Client: What surface does this nanobody cover on its target, a DUF222 domain-containing protein from Actinomycetospora?

The target sequence: MGGLEAVDPAGLVGVEVIDYVRECHRARNRDTARFLTGLHEAGRTEAGRRQRRSVLDEFSGDEAAAALGWSRAMAARWLDLADDLLGRLPQVHAAMRGGDLDESKARVFSDWTRDLADDHAHQVC

The starting binder: QVQLAESGGGLVQAGGSLRLSCAASGRDFEILVMGWFRQAPGKERDFVAGIFWEVGTTYYADSVKGRFTITRDNYKNTLYLQMDSLKPEDTAVYYCKGTVLDDVTGIVYDVWGQGTLVTVSS

A model of the two together, with the target as the first chain:
Amino acid sequence: MGGLEAVDPAGLVGVEVIDYVRECHRARNRDTARFLTGLHEAGRTEAGRRQRRSVLDEFSGDEAAAALGWSRAMAARWLDLADDLLGRLPQVHAAMRGGDLDESKARVFSDWTRDLADDHAHQVC
Amino acid sequence: QVQLAESGGGLVQAGGSLRLSCAASGRDFEILVMGWFRQAPGKERDFVAGIFWEVGTTYYADSVKGRFTITRDNYKNTLYLQMDSLKPEDTAVYYCKGTVLDDVTGIVYDVWGQGTLVTVSS
Repeated sequence: MGGLEAVDPAGLVGVEVIDYVRECHRARNRDTARFLTGLHEAGRTEAGRRQRRSVLDEFSGDEAAAALGWSRAMAARWLDLADDLLGRLPQVHAAMRGGDLDESKARVFSDWTRDLADDHAHQVC
Repeated sequence: QVQLAESGGGLVQAGGSLRLSCAASGRDFEILVMGWFRQAPGKERDFVAGIFWEVGTTYYADSVKGRFTITRDNYKNTLYLQMDSLKPEDTAVYYCKGTVLDDVTGIVYDVWGQGTLVTVSS
């Protein structure tokens, strides 16, 4: 995260540019994981003052949208992803924290497990 | 378009073991997620196990945890399911599913195999 700020990509050549892009991508993934943790905690903290719940409330929709300059639909999609990853898919979140997985790929796995019919496994809550 | 081909199904006695394989073939694709589903006679298709291809993170249905192990060979684009301590209720057609990225178009899509039958006799 830190050292990339000091590098001007216009001064890089050959594989140095590709390596720079790779490291930027990994840093973005780590930041996204941190962001998702923050979203999850904000929802839990507000609900925790009223009662801790697995479902995000008014804070999640309206307050996230206002704080981030997002539409309500966008805020809801990100808060739902945060809830999935921090709640029932912590291994996927850990891969993002390591820089190895981006949000798009994490959402594919979330969708796989969400699109299943009631299976023989009990939902992890 | 990517094609998935399952193999390794068959008849096995309860308590036995079986290993399924699923080979992905095609051009210009990246595997994002692969996994196994199964469908017993008269029932809906159920999730069994899945794996994030690049990082190897795995997820299992509760009914198979501790008995089944999902792995992959990145060089061969092949997914495996090691099934141990098999029970008659594991009898089903096992399907391989993949979510892949077309490297040329950028489109992400799902693909299914044809299925392989596993019969566990008591």

Consultant: A largely helical, hydrophobic patch, including the target's V108, F109, W112 and L116, with K105 alongside. Binder CDRs and framework both touch it. Numbering runs sequentially along each chain, without an antibody scheme. All structures and outcomes here are computed, not measured.

Client: If the first step is T58→Q in the binder, what would you anticipate?

Consultant: Essentially no predicted change. The pose shifts, but either residue at this CDR2 position only grazes the target's Q91. The parent sequence, meaning the best so far, stays.

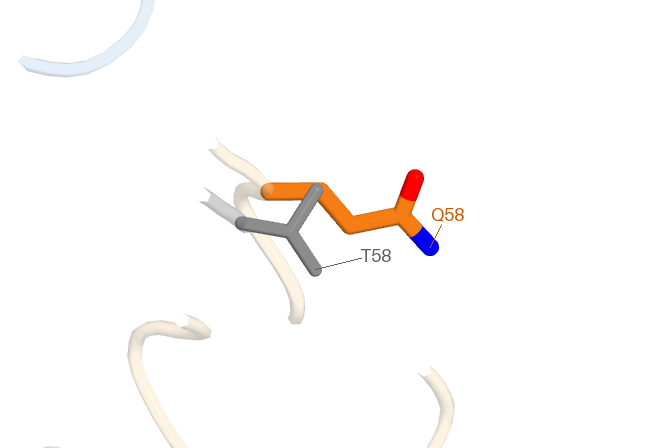
T58→Q, with no target residue near enough to draw; close-ups show old side chains gray, new ones orange and target residues blue. Dashes in these pictures mark polar contacts in a single prediction; the text counts only contacts that most of the models share.

Client: Would K97→Y disrupt binding?

Consultant: Yes, binding is predicted to suffer. K97 in CDR3 lies against the target's W112, and the tyrosine variant has no reliable pose. A flexible lysine may fit beside that ring better than another ring does.

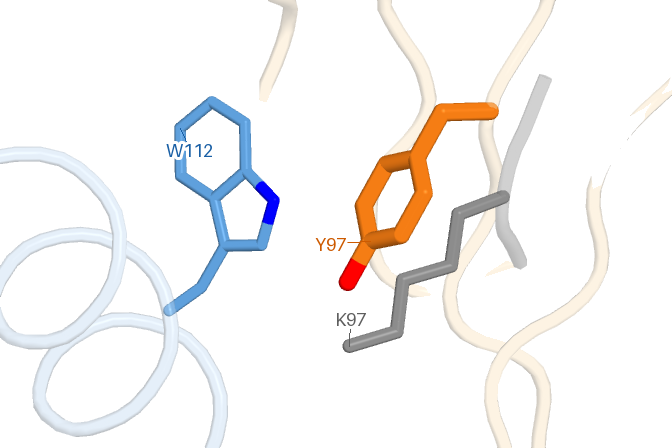
K97→Y beside the target's W112.

Client: How would F52→R change the interaction?

Consultant: It would be expected to weaken it. F52 in CDR2 nestles among the target's V92, L101, K105 and F109, while arginine leaves the pose uncertain. Positive charge probably suits neither the greasy residues nor the lysine.

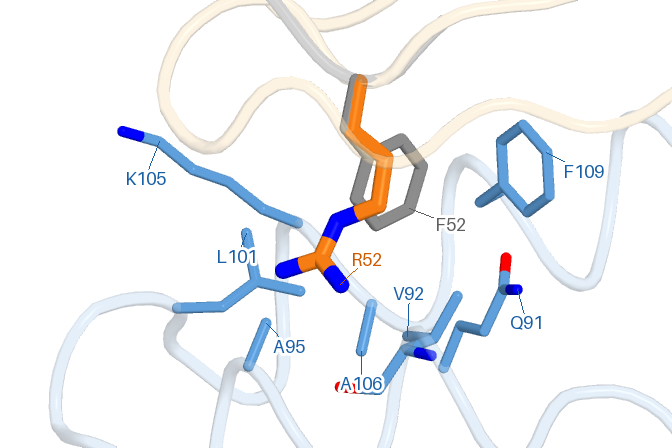
F52→R, overlaid on the earlier pose, near the target's V92, L101, K105 and F109.

Client: Would the binder bind better or worse after G98→E?

Consultant: Neither, by prediction. Both residues at this CDR3 position only brush the target's W112. As the pose shifts, binder F47 gains the target's F109 and binder E30 loses its salt bridge to K105, perhaps offsetting each other.

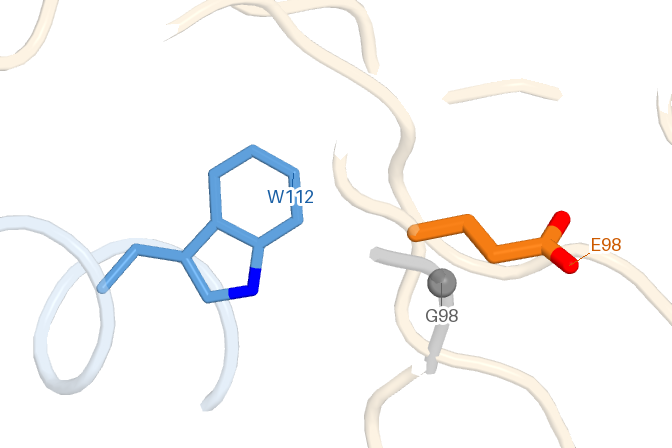
G98→E near the target's W112.

Client: Would T57→I raise or lower binding relative to the parent sequence?

Consultant: Raise it, the predictions say, so it is carried forward. Both side chains in CDR2 rest on the target's Q91, and isoleucine may offer more nonpolar surface. The contacts don't really explain the gain: in the shifted pose, binder F52 loses L101 and binder Y59 loses F109.

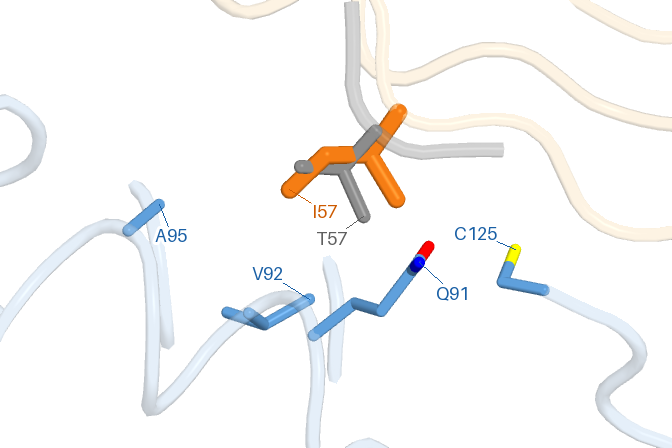
T57→I near the target's Q91, V92 and A95.

Client: Is the G35→N + F52→W variant predicted to be the better binder?

Consultant: No, predicted worse. In the parent sequence, G35 in CDR1 skims the target's W112, and F52 sits on V92 and F109. The variant has no dependable pose. Both substitutions add bulk, so crowding is plausible, but neither can be singled out.

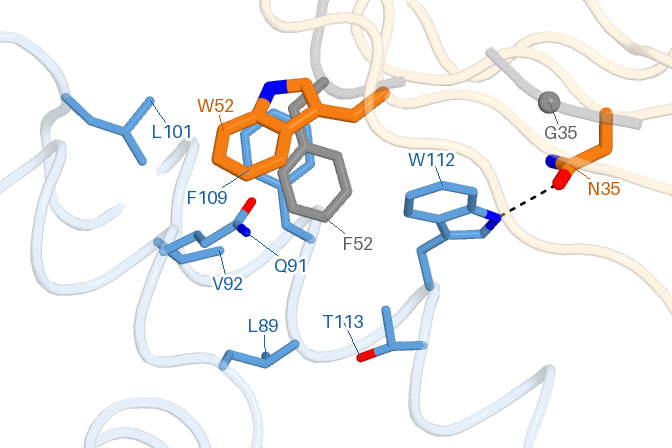
G35→N + F52→W near the target's V92, F109 and W112.

Client: What would you anticipate from M34→H?

Consultant: About the same predicted binding. This CDR1 position hardly reaches the target's W112 with either residue. The pose moves and binder F52 picks up the target's L89, without evident benefit.

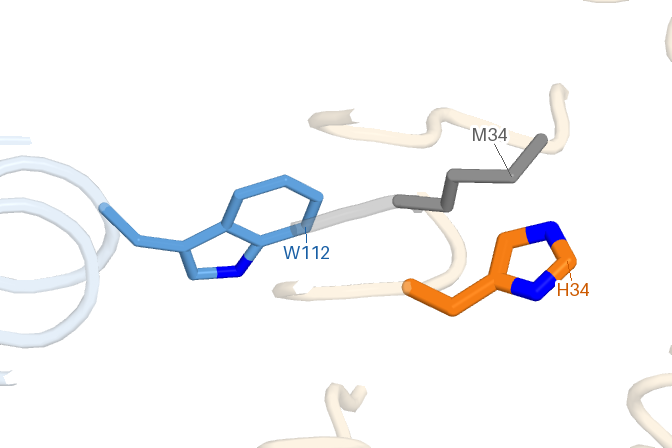
M34→H near the target's W112.

Client: Would E54→S disrupt binding?

Consultant: No, predicted binding improves, and serine joins the parent sequence. E54 in CDR2 forms a salt bridge with the target's K105, whereas serine only grazes L101, K105 and F109. The smaller residue may let the loop reseat: binder F52 gains T113 and binder V55 gains F109, although in CDR3, K97 loses W112 and T99 loses V108.

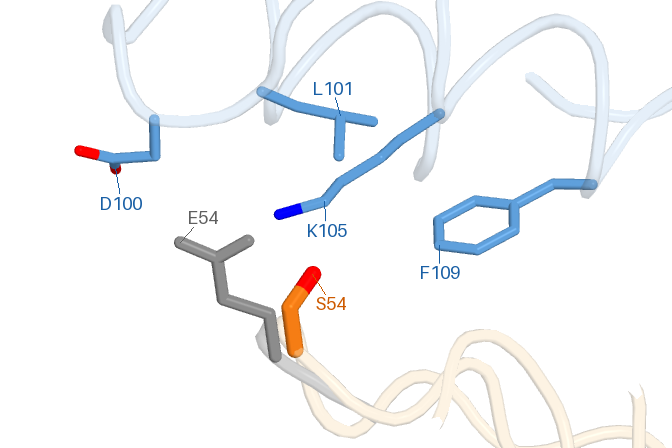
E54→S near the target's L101, K105 and F109.

Client: How would E30→F change the interaction?

Consultant: It would weaken it, as modelled. E30 in CDR1 pairs with the target's K105, while phenylalanine finds no stable partner. The pose shifts, trading several contacts, including binder F47's hold on L116. The lost charge pair may contribute, though it also disappears with G98→E at no net cost.

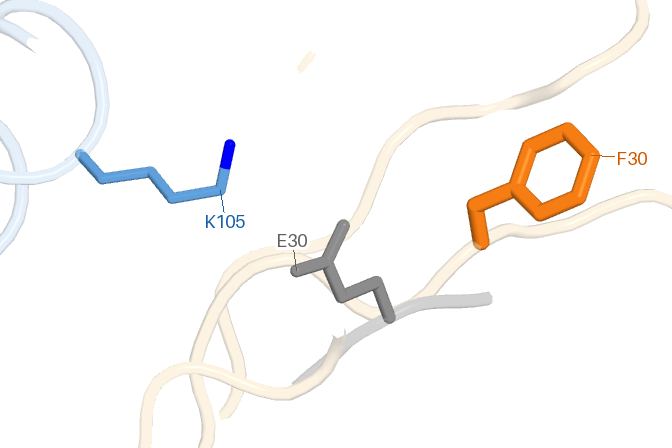
E30→F beside the target's K105.

Client: Better or worse after F52→L?

Consultant: Better, by prediction, so leucine is kept. Phenylalanine here contacts the target's L89, V92, F109 and T113; leucine keeps V92 and F109 and swaps the others for L101 and K105. A compact hydrophobic side chain seems to fit more comfortably. Binder V33 gains V108 and Y59 gains L89 and F109, while binder L32 and V55 lose V108 and F109 respectively.

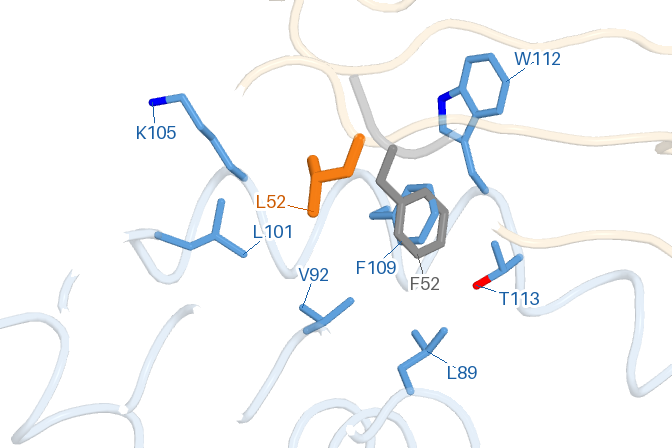
F52→L among the target's V92, L101, K105 and F109.

Client: Would G50→M + Y59→L raise or lower binding?

Consultant: Raise it, as computed, and both CDR2 substitutions are carried forward. G50 scarcely meets the target's F109, but methionine reaches F109, W112 and T113. Y59 lies on L89, F109 and T113, while leucine only brushes the latter two. Binder L32, S54 and V55 also gain V108, K105 and D100 respectively. Methionine may fill a gap while leucine makes room, but their contributions cannot be separated.

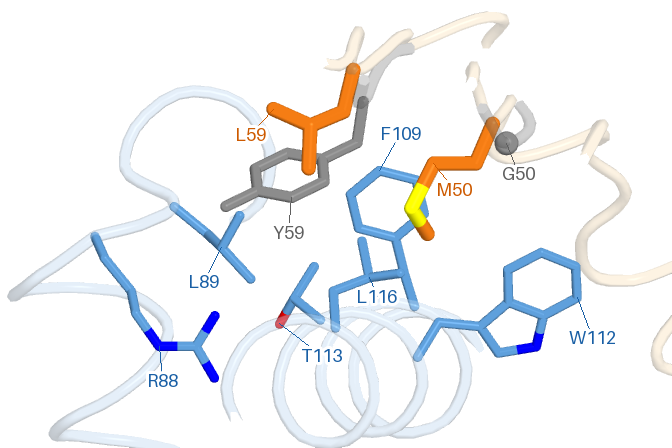
G50→M + Y59→L near the target's L89, F109, W112 and T113.

Client: Is the I51→L variant predicted to be the better binder?

Consultant: No, predicted comparable. Both isomers make only marginal contact from CDR2 to the target's F109, so the swap probably alters little.

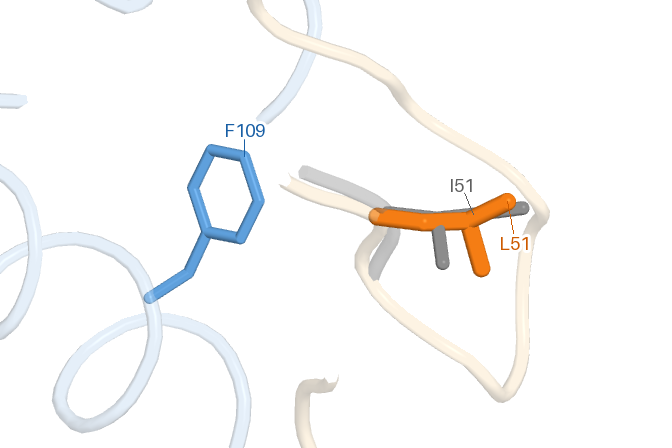
I51→L near the target's F109.

Client: What would you anticipate from L52→N?

Consultant: A predicted decline. Of leucine's target partners, V92, L101, K105 and F109, asparagine retains only F109, and binder S54 loses K105. The two are similar in size, which suggests this site needs hydrophobic character.

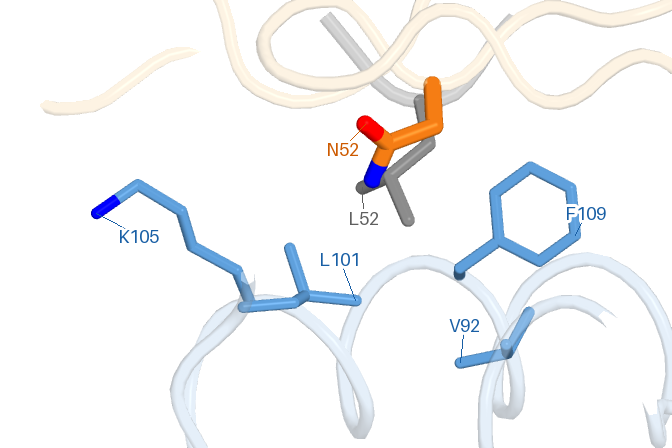
L52→N among the target's V92, L101, K105 and F109.

Client: Would L59→M disrupt binding?

Consultant: No, predicted binding looks undisturbed. Methionine settles against the target's F109 and T113, which leucine only skims, but the closer contact brings no clear gain. Leucine stays.

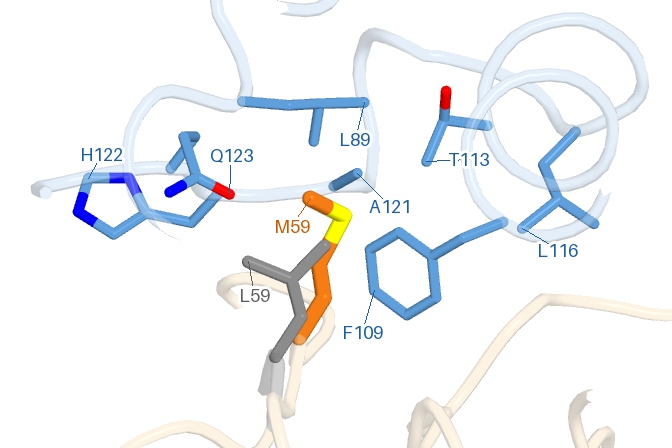
L59→M near the target's F109 and T113.

Client: How would S54→G change the interaction?

Consultant: It likely wouldn't, according to the predictions. Serine now leans on the target's K105; glycine has no lasting contact, and binder V55 loses L101. Serine stays, though its earlier benefit may come mainly from removing glutamate.

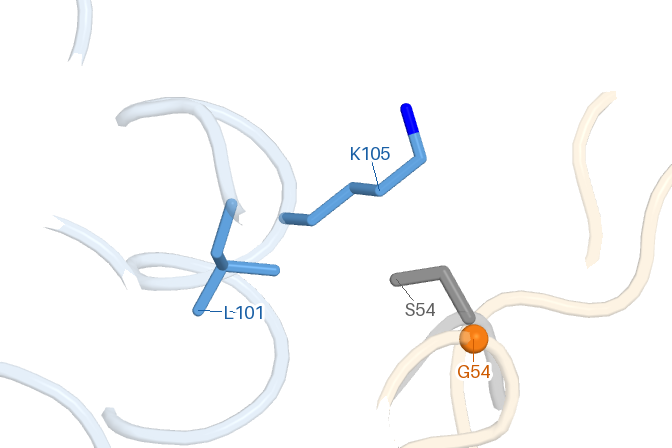
S54→G near the target's L101 and K105.

Client: Better or worse after L32→K?

Consultant: Far worse, by prediction. L32 in CDR1 rests on the target's V108 and K105, and lysine holds no steady contact. It probably both sacrifices hydrophobic packing and brings like charges together.

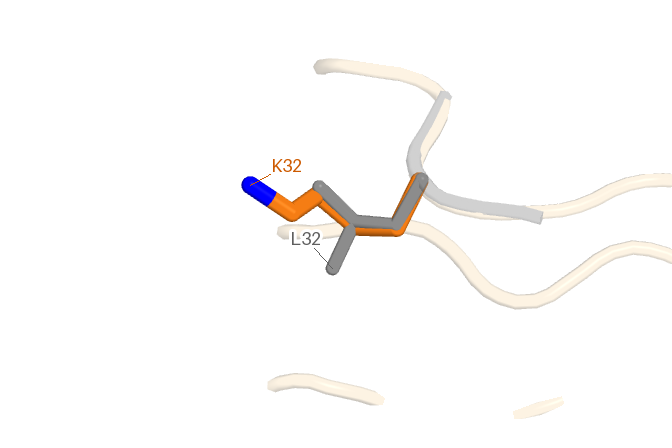
L32→K, with the old binder overlaid on the new pose and no target residue near enough to draw.

Client: Which design comes out best overall?

Consultant: The one carrying G50→M + F52→L + E54→S + T57→I + Y59→L, all in CDR2. It is predicted to bind far better than the start, with a confidently modelled interface.

Its sequence: QVQLAESGGGLVQAGGSLRLSCAASGRDFEILVMGWFRQAPGKERDFVAMILWSVGITLYADSVKGRFTITRDNYKNTLYLQMDSLKPEDTAVYYCKGTVLDDVTGIVYDVWGQGTLVTVSS

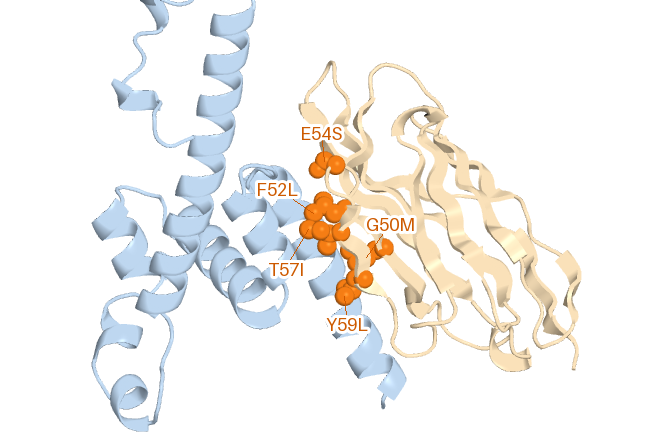
The whole final complex, target pale blue and binder pale orange, with side chains changed from the start as orange spheres.

Client: So what does this target want from a binder?

Consultant: The predictions favor nonpolar side chains fitted to its helical patch. Binder position 52 does best with leucine, against the target's V92, L101, K105 and F109. Binder L32 covers K105 and V108, and I57 covers Q91, V92 and F109. M50, favored together with L59, reaches F109, W112 and T113. Position 54 prefers a small residue to glutamate, while E30 supplies the salt bridge to K105.

In CDR3, K97 and T99 lie on the target's W112, with T99 also hydrogen bonding to it. Binder V33, F37 and F47 extend the cover across V108, F109, W112 and L116, and framework R45 and D46 hydrogen bond to Q123, though no step varies T99 or these five.

The predictions disfavor lysine at binder position 32 most of all, along with arginine or asparagine at 52, tyrosine at 97, phenylalanine at 30, and the pair G35→N + F52→W. The substitutions tried at 34, 51, 58 and 98, which hardly touch the target, make little predicted difference.